# Antibody contacts on a Paenibacillus acyl carrier protein

The antibody Fv covered a largely helical surface of a Paenibacillus acyl carrier protein, where exposed leucines and valines lay among polar and acidic side chains and neighbouring loops.

Target sequence: MMNNGEVYAIIIEAAEAYNSEGDIDAPIDYSQGKETPLYGKDGVLDSLALVNFVVLLEQQLEDHFDVNIQIVSDKAMSQKTSPFLTIGTLSDFVESLIRDNVCSR

Starting Fv sequences: VH: QVQLVQSGAEVKKPGASVKLSCKASGFTSRFPMDSWVRQAPGQGLEWMGEILEYLGLANYAQKFQGRVTITADTSTSTAYMELSSLRSEDTAVYYCARFSFTETSRPGLLKPSPFDSWGQGTLVTVSS VL: DIQMTQSPSSLSASVGDKVTITCHASQGINNRLAWYQQKPGKAPKPLIYAASSLQSGVPSRFSGGGSGADYTLTISSLQPEDFATYYCQQYHSDLKTFGQGTKVEIK

A model of the two together, with the target as the first chain:
């Protein structure tokens, strides 16, 4: 079962791991919390950086929850609002993926 | 060894729209990114835009913003490009091209392989 | 948008010549630069990625170099099949851009 704010904390850990890479253009400044922009006009991640960040996050989610969570998927495509705009939208999307995975068991 | 097969040639009148398809077959990465590139007769290559299929994200060159829509159907491995409000200067060969990514031993570090596969091209002619 | 300027726009050369084509970006692009070869009526063929990495199956006479904003494609000994148009392309930005092309013709 997922604790309140647990996914958000894992996203922050992924941002810290991403920021420690030597070959990035700009670090993610998560001081705005859930309103932190990721991808888009105000976000620091371009498409390649976003793919790298999401793959890193998937690994950390799998390590934490011991299930295969695929953020890069058809479900991301079908969202009305892009889940990649902010840390908050990404957190909400990942929480929904975890609930769907648990409920389908 | 991705193969990209495009839809056939089209003849359109000014003001119409065209929607081209690009079907991928063979090995595909988990992170397909398909681009559309056009070439007017006797001219160079012009990048129009791209889609990251499983992320549902698209980027468009400013020149085409508002006229181009790039989409994908992951169930058929097919990308689409629709160009509206056609003009005679839109007469060109339109290519789809794949931007691939390969995973490394480090999580979150992918190696890009830009446009390592191209479709055969689709001629779109816009005339009165 | 990042502007890509190739030089020269065209050149004439003989089989066996060393050919160098340059590509200038309007800003640094961190080696995120590819080269393509295109023959008339054909789709472009990838040659080089990451400024200097040779695509699989590309002859070793092709090499790429440079850094920052300035890059080169070199053909060490031109062969008959190398007469084509060559394009550089940056993928540093989400908005990819091509150079205008360099036509290599037989002298």
């Amino acid at each position: 079962m997922m604790n309140n704010g647990e996914v958000y904390a894992i996203i922050i850990e992924a941002a810290e791991a991403y920021n420690s890479e030597g070959d990035i253009d700009a670090p993610i400044d998560y001081s705005q919390g859930k309103e932190t922009p990721l991808y888009g006009k105000d976000g620091v991640l371009d498409s390649l950086a976003l793919v790298n960040f999401v793959v890193l996050l998937e690994q950390q989610l799998e390590d934490h929850f011991d299930v295969n969570i695929q953020i890069v998927s058809d479900k991301a495509m079908s969202q009305k609002t892009s889940p990649f705009l902010t840390i908050g939208t990404l957190s909400d999307f990942v929480e929904s993926l975890i609930r769907d995975n648990v409920c389908s068991r | 060894q991705v193969q990209l097969v495009q839809s056939g040639a089209e003849v359109k009148k000014p003001g119409a729209s065209v929607k081209l398809s690009c079907k991928a077959s063979g090995f595909t990465s988990r992170f397909p990114m398909d681009s559309w590139v056009r070439q007017a007769p006797g001219q160079g290559l012009e990048w129009m835009g791209e889609i990251l299929e499983y992320l549902g994200l698209a980027n468009y060159a400013q020149k085409f913003q508002g006229r181009v829509t790039i989409t994908a159907d992951t169930s058929t491995s097919t990308a689409y490009m629709e160009l509206s409000s056609l003009r005679s200067e839109d007469t060109a060969v339109y290519y789809c091209a794949r931007f691939s990514f390969t995973e490394t031993s480090r999580p979150g570090l992918l190696k890009p392989s830009p446009f390592d596969s191209w479709g055969q091209g689709t001629l779109v002619t816009v005339s009165s | 948008d990042i502007q890509m300027t190739q030089s020269p726009s065209s050149l004439s050369a003989s089989v066996g010549d060393k050919v160098t084509i340059t590509c200038h970006a309007s800003q640094g692009i961190n080696n995120r630069l590819a080269w393509y070869q295109q023959k008339p009526g054909k789709a472009p063929k990838p040659l080089i990625y990451a400024a200097s990495s040779l695509q699989s199956g590309v002859p070793s006479r092709f090499s790429g170099g440079g850094s920052g904003a300035d890059y080169t494609l070199t053909i060490s000994s031109l062969q008959p099949e190398d007469f084509a148009t060559y394009y550089c392309q940056q993928y540093h930005s989400d908005l990819k851009t091509f150079g205008q092309g360099t036509k290599v013709e037989i002298k």

All structures and binding outcomes described here were computed, and none was measured. Residues were numbered sequentially along each chain. Each design was made from, and compared with, the template: the best design so far, initially the starting Fv.

## Design 1

With heavy-chain p.Arg30Lys, p.Tyr54Ala, p.Leu57Val and p.Phe99Asp, predicted binding was weaker. In CDR-H1, Arg30 had formed a salt bridge with target Glu58 and a hydrogen bond to the target Val72 backbone; lysine kept the charge but neither bond. In CDR-H2, Ala54 only grazed the target's Val72–Asp74 stretch, where tyrosine had packed, while Val57 retained target Tyr39 and added Phe84. In CDR-H3, Asp99 gave up a hydrophobic contact with target Leu48.

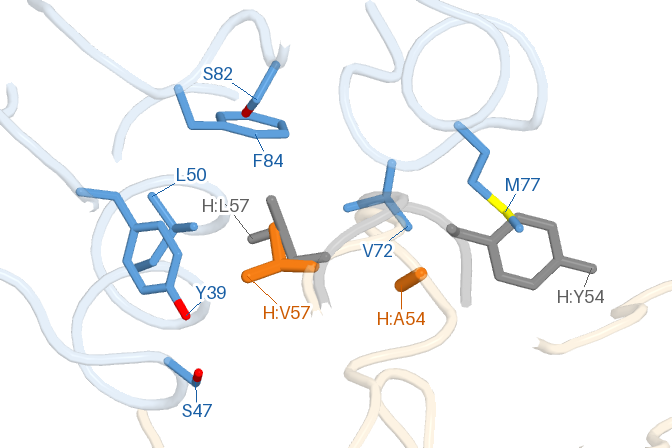
Heavy-chain p.Tyr54Ala and p.Leu57Val near target Tyr39, Val72 and Phe84, with old side chains gray, new ones orange and target residues blue. The close-ups each come from a single predicted structure, whose polar contacts are dashed; the description keeps to bonds found in a majority of the models.

## Design 2

Heavy-chain p.Arg30His, p.Asn59Trp and p.Gly108Trp, with light-chain p.Asp94Ser, sent computed binding sharply down. His30 lost the arginine's contacts. Heavy-chain Trp59 and light-chain Ser94 each gave up a hydrogen bond to target Ser47. Trp108 added packing on target Glu21, Val55 and Leu56, which apparently could not offset the polar losses.

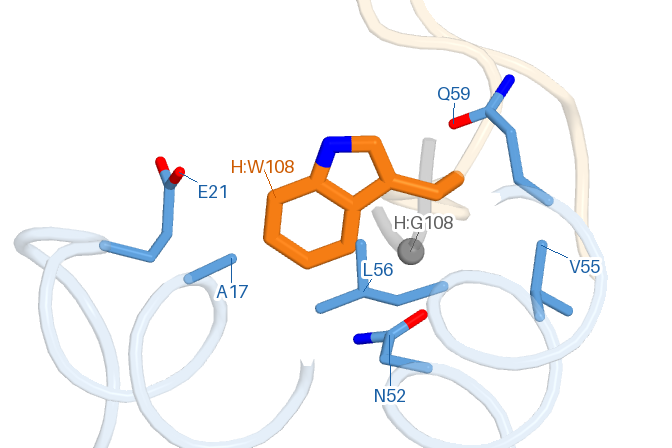
Heavy-chain p.Gly108Trp beside target Glu21, Val55 and Leu56.

## Design 3

Heavy-chain p.Arg30Tyr, p.Leu52Ala and p.Tyr54Ser, with light-chain p.Tyr91Arg, made predicted binding much weaker. Tyr30 found no lasting partner, and the small Ala52 and Ser54 scarcely reached target Ser47 and Val72, respectively. Light-chain Arg91 lost a marginal contact with target Leu48. The unedited heavy-chain framework residue Thr74 also lost its hydrogen bond to target Asp74.

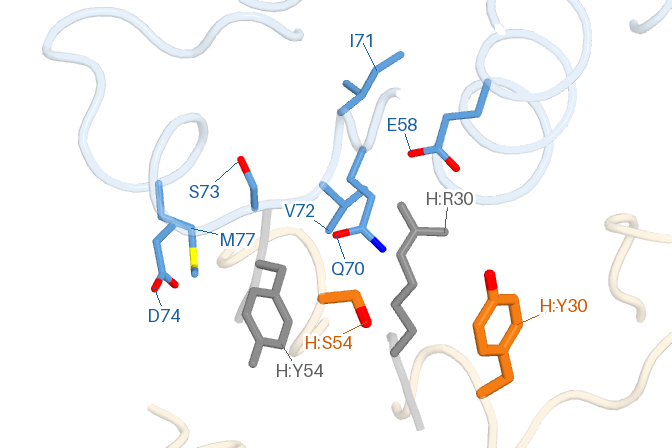
Heavy-chain p.Tyr54Ser and p.Arg30Tyr near target Glu58, Val72 and Asp74.

## Design 4

After heavy-chain p.Arg30Leu and p.Arg106Lys, computed binding went down. Two salt bridges disappeared, from Arg30 to target Glu58 and from CDR-H3 Arg106 to target Glu21. Leucine could not pair with a carboxylate, and lysine may have lacked arginine's reach and broad hydrogen-bonding tip.

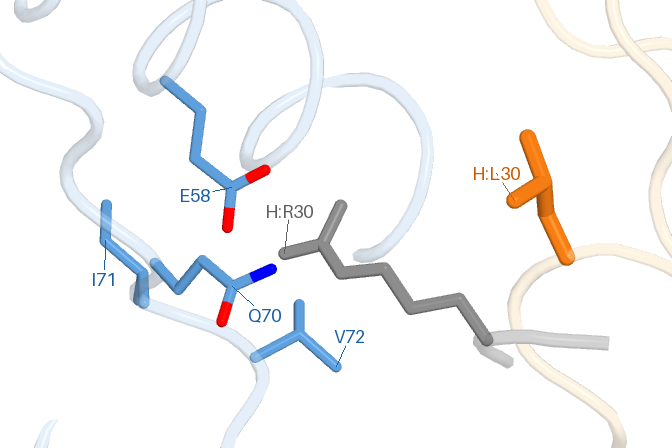
Heavy-chain p.Arg30Leu near target Glu58, Gln70 and Val72.

## Design 5

Heavy-chain p.Arg30Phe and p.Leu57Lys weakened predicted binding. Phe30 did not replace the bridge to target Glu58, and Lys57 only brushed target Tyr39, whose ring had supported the leucine. The Fv also shifted, with heavy-chain Tyr54 moving toward target Ser47 and Val51.

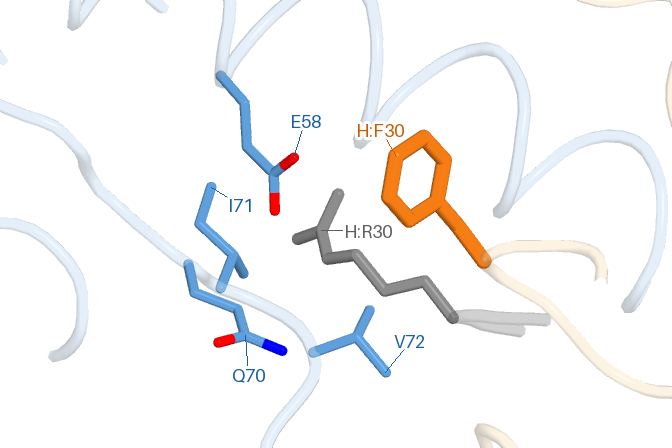
Heavy-chain p.Arg30Phe near target Glu58, Gln70 and Val72.

## Design 6

For heavy-chain p.Phe31Pro, p.Leu52Trp, p.Tyr54Thr and p.Leu109Ile, computed binding fell. Phe31 had spanned target Val51, Val55 and Val72; proline missed Val55, and Thr54 packed against Val72 alone. Trp52 extended to target Leu48 and Val51, and Ile109 met target Glu21, but these gains seemingly did not compensate.

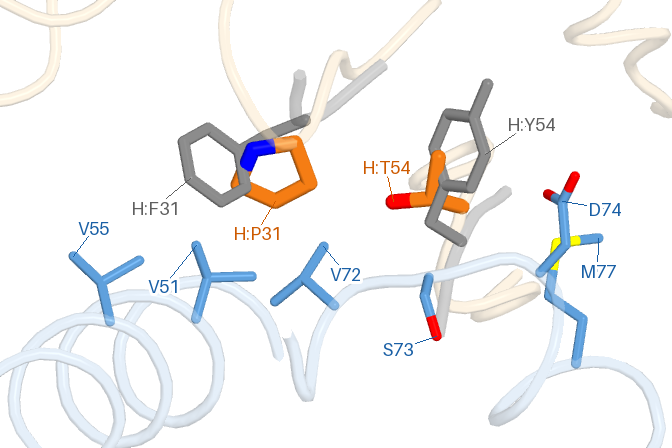
Heavy-chain p.Tyr54Thr and p.Phe31Pro near target Val51, Val55 and Val72.

## Design 7

Heavy-chain p.Pro107Trp and p.Leu109His, with light-chain p.His92Lys and p.Asp94Tyr, gave weaker predicted binding. In CDR-L3, Lys92 gained a salt bridge with target Asp25. Tyr94 removed a like-charge approach to target Asp46, but also the hydrogen bonds to target Ser47. Heavy-chain Trp107 traded target Gln59 for Leu56, and His109 remained peripheral. The Fv shifted, pulling CDR-H1 off target Val72.

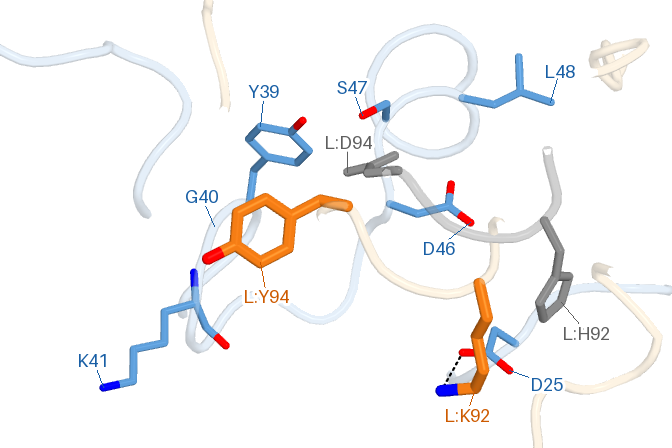
Light-chain p.Asp94Tyr and p.His92Lys near target Asp25, Tyr39, Asp46 and Ser47.

## Design 8

Heavy-chain p.Leu52Ala, p.Gly56Asp and p.Phe99Tyr, with light-chain p.Arg32His, left computed binding about level. Tyr99 preserved aromatic packing on target Leu48, Ala52 withdrew from target Ser47, and Asp56 made no stable contact. Light-chain His32 lost the salt bridge to target Asp25, suggesting that this pair was dispensable or offset by new contacts elsewhere.

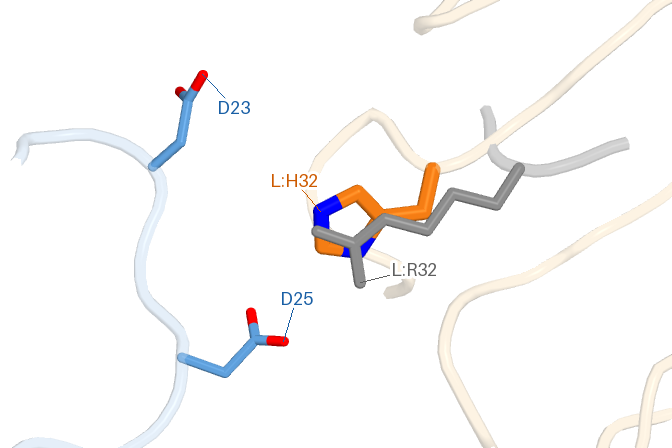
Light-chain p.Arg32His near target Asp23 and Asp25.

## Design 9

When heavy-chain p.Leu55Tyr was combined with light-chain p.Asp94Ile, predicted binding was weaker. Tyr55 added target Leu50 and Val51 to the leucine's partners, Val72 and Phe84. Ile94 packed on target Tyr39 and Asp46 but dropped the hydrogen bonds to target Ser47. As in designs 2 and 7, those bonds may have been worth more than relief from charge repulsion.

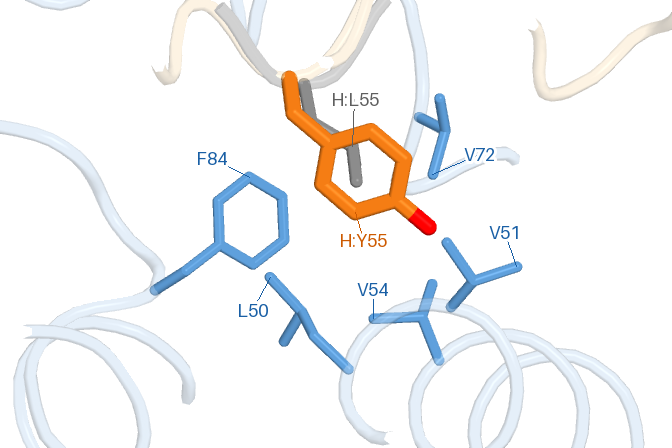
Heavy-chain p.Leu55Tyr among target Leu50, Val51, Val72 and Phe84.

## Design 10

Heavy-chain p.Glu53Gly and light-chain p.Tyr91Met lowered computed binding. The original residues had made only glancing contact with target Met77 and Leu48, respectively; Gly53 kept its contact and Met91 did not. These small differences did not explain the outcome.

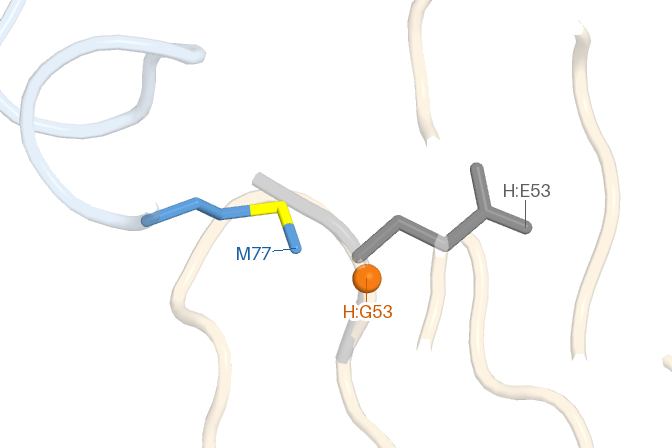
Heavy-chain p.Glu53Gly near target Met77.

## Design 11

With heavy-chain p.Phe31Leu, p.Phe99Pro, p.Arg106Met and p.Leu109Asn, predicted binding was essentially unchanged. Leu31 kept only target Val51, Pro99 left target Leu48, Met106 lost the bridge to target Glu21, and Asn109 stayed marginal. Even heavy-chain Arg30 disengaged. Heavy-chain Tyr54 picked up target Val55 and Glu58, perhaps compensating, but the contacts did not fully account for the result.

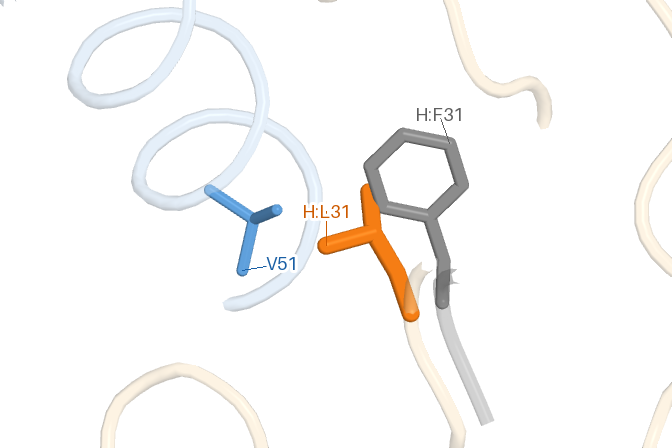
Heavy-chain p.Phe31Leu beside target Val51, with the old binder laid onto the new pose.

## Design 12

Heavy-chain p.Tyr54Ala and p.Pro114Gly had little effect on computed binding. Position 114 had no stable target contact before or after. Ala54 gave up the ring's packing, while neighbouring Leu55 gained target Leu50 and Val51. The tyrosine therefore appeared expendable.

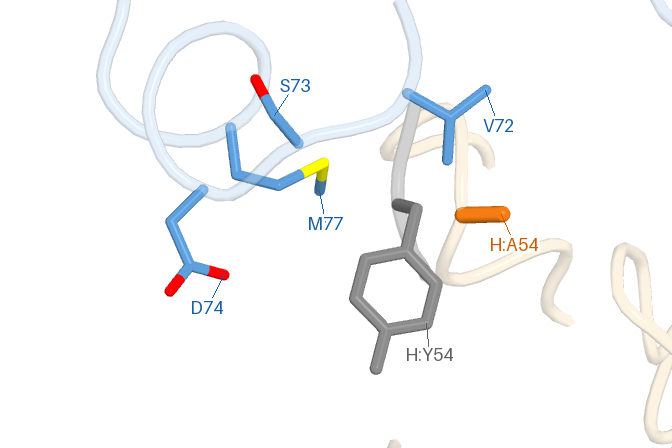
Heavy-chain p.Tyr54Ala near target Val72, Ser73, Asp74 and Met77.

## Design 13

With heavy-chain p.Glu53Pro, p.Phe101Leu, p.Leu109Arg and p.Leu110Tyr, predicted binding was stronger. Leu109 had hardly reached the target, whereas arginine formed salt bridges with target Glu21 and Asp23. Leu101 kept target Leu48 and added Val51. Tyr110 packed on target Val51 and Val55 while preserving the backbone hydrogen bond to target Asn52. Pro53 remained marginal beside target Met77.

Complementary charge and broader hydrophobic coverage plausibly both helped, although no edit was isolated. All four were carried forward in the new template.

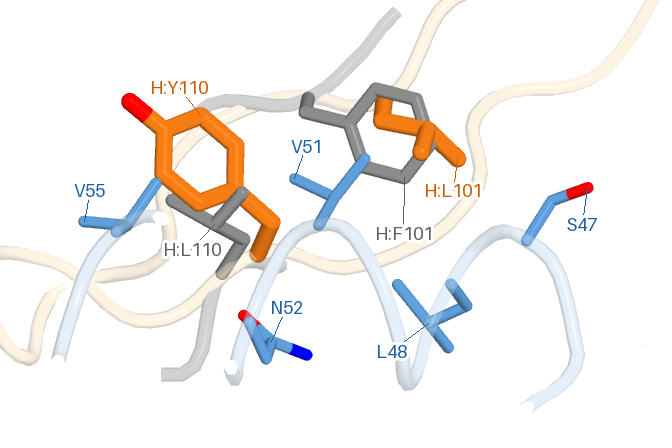
Heavy-chain p.Leu110Tyr and p.Phe101Leu against target Leu48, Val51, Asn52 and Val55.

## Design 14

Heavy-chain p.Phe31Leu and p.Leu57Gln brought computed binding down. Leu31 again reached only one of the three target valines, Val51, and the more polar Gln57 still lay against target Tyr39. Lost packing may have contributed, but design 11 had tolerated Leu31, so any cost probably depended on context.

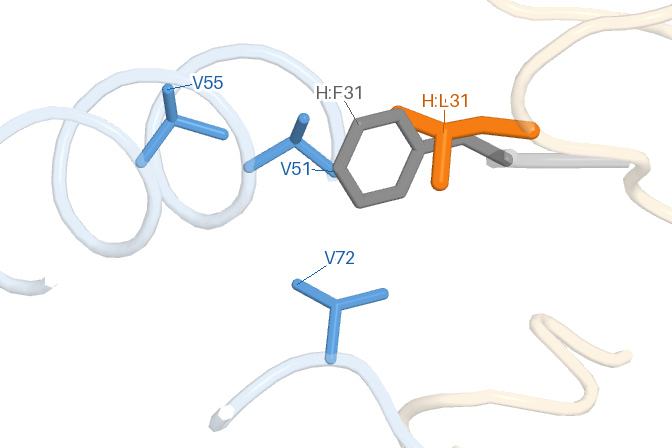
Heavy-chain p.Phe31Leu near target Val51, Val55 and Val72.

## Design 15

For heavy-chain p.Leu52Val, p.Gly56Tyr, p.Tyr110His and p.Lys111Asn, predicted binding was weaker. Tyr56 gained packing and hydrogen bonds to the backbone of target Met77–Gln79. However, Val52 left target Ser47, His110 gave up target Val51 while adding a hydrogen bond to Asn52, and Asn111 lost a faint contact with target Leu48. New contacts at the rim apparently did not replace central packing.

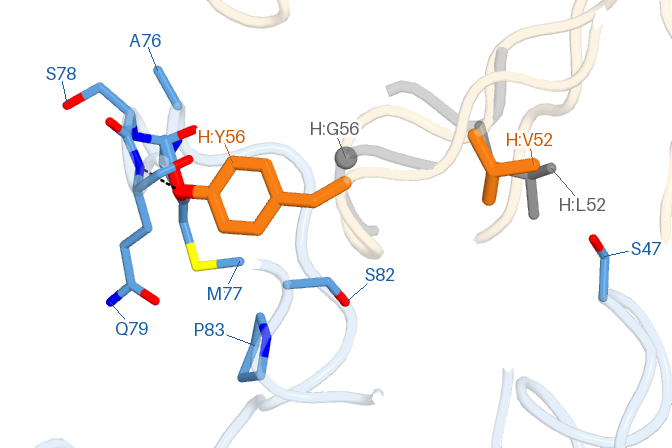
Heavy-chain p.Gly56Tyr and p.Leu52Val near target Ser47, Met77, Ser78 and Gln79.

## Design 16

After heavy-chain p.Met33Tyr and p.Tyr54Ala, computed binding went up. Met33 had lacked a stable contact, whereas Tyr33 both packed on and hydrogen-bonded to target Ser47. Ala54 surrendered packing on target Val72 and Ser73 and a backbone hydrogen bond to Ser73, but heavy-chain Leu55 gained target Leu50 and Val51, and Leu57 gained target Ser47.

Because Ala54 had brought no net gain in designs 1 and 12, Tyr33 was the likelier contributor, though it was not tested alone. Both edits entered the template.

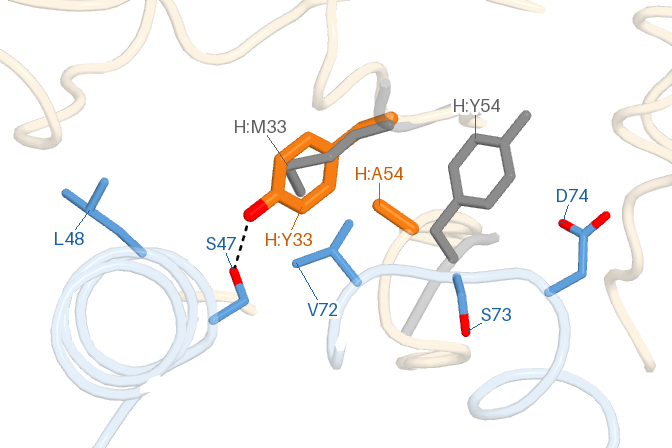
Heavy-chain p.Tyr54Ala and p.Met33Tyr near target Ser47, Val72 and Ser73.

## Design 17

Heavy-chain p.Phe31Met and p.Leu57Val weakened predicted binding. Met31 kept target Val51 and Val72 but missed Val55. The shorter Val57 kept target Tyr39 but no longer reached Ser47 or Leu50. Both remained hydrophobic, suggesting that size and shape also mattered.

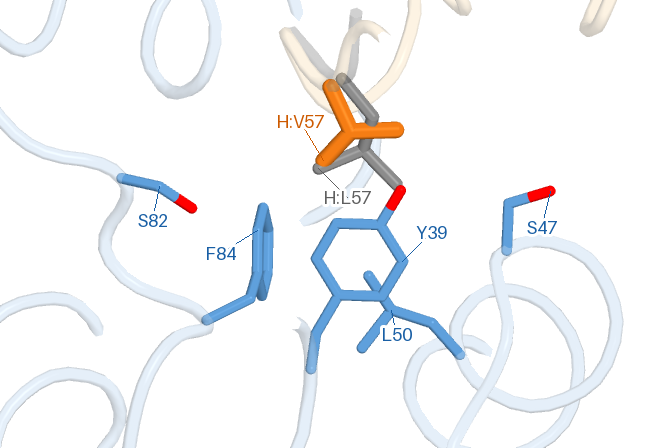
Heavy-chain p.Leu57Val near target Tyr39, Ser47 and Leu50.

## What the predictions favored

Design 16 was the best overall, with a confidently modelled interface and much stronger predicted binding than the starting Fv. It carried heavy-chain p.Met33Tyr, p.Glu53Pro, p.Tyr54Ala, p.Phe101Leu, p.Leu109Arg and p.Leu110Tyr, with the light chain unchanged.

Final Fv sequences: VH: QVQLVQSGAEVKKPGASVKLSCKASGFTSRFPYDSWVRQAPGQGLEWMGEILPALGLANYAQKFQGRVTITADTSTSTAYMELSSLRSEDTAVYYCARFSLTETSRPGRYKPSPFDSWGQGTLVTVSS VL: DIQMTQSPSSLSASVGDKVTITCHASQGINNRLAWYQQKPGKAPKPLIYAASSLQSGVPSRFSGGGSGADYTLTISSLQPEDFATYYCQQYHSDLKTFGQGTKVEIK

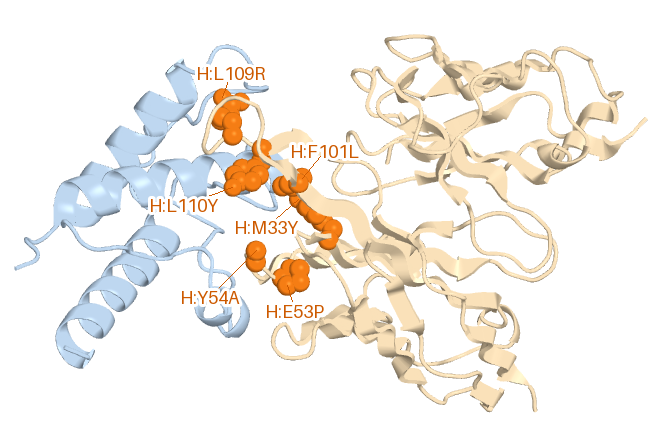
The final complex, with the target pale blue, the binder pale orange and side chains differing from the start as orange spheres.

The predictions favored broad hydrophobic coverage of the target's exposed leucines and valines. Heavy-chain Phe31 spanned target Val51, Val55 and Val72, heavy-chain Leu55 and Leu57 covered target Leu50 and its aromatic neighbours, and heavy-chain Leu101, Tyr110 and Pro112 covered target Leu48 and Val51.

At target Ser47 they favored hydrogen-bonding partners, supplied by heavy-chain Tyr33 and light-chain Asp94. At the acidic edges they favored arginine, with heavy-chain Arg30 facing target Glu58 and heavy-chain Arg106 and Arg109 facing target Glu21. Hydrogen bonds from heavy-chain Asn59, Thr74 and the Tyr110 backbone to target Tyr39, Asp74 and Asn52, respectively, completed the interface.

The predictions argued against replacing heavy-chain Arg30, heavy-chain Leu57 or light-chain Asp94: every design that did so had weaker computed binding, though always alongside other edits. They also generally disfavored shrinking heavy-chain Phe31, or adding bulky aromatics at the rim while giving up central packing or hydrogen bonds.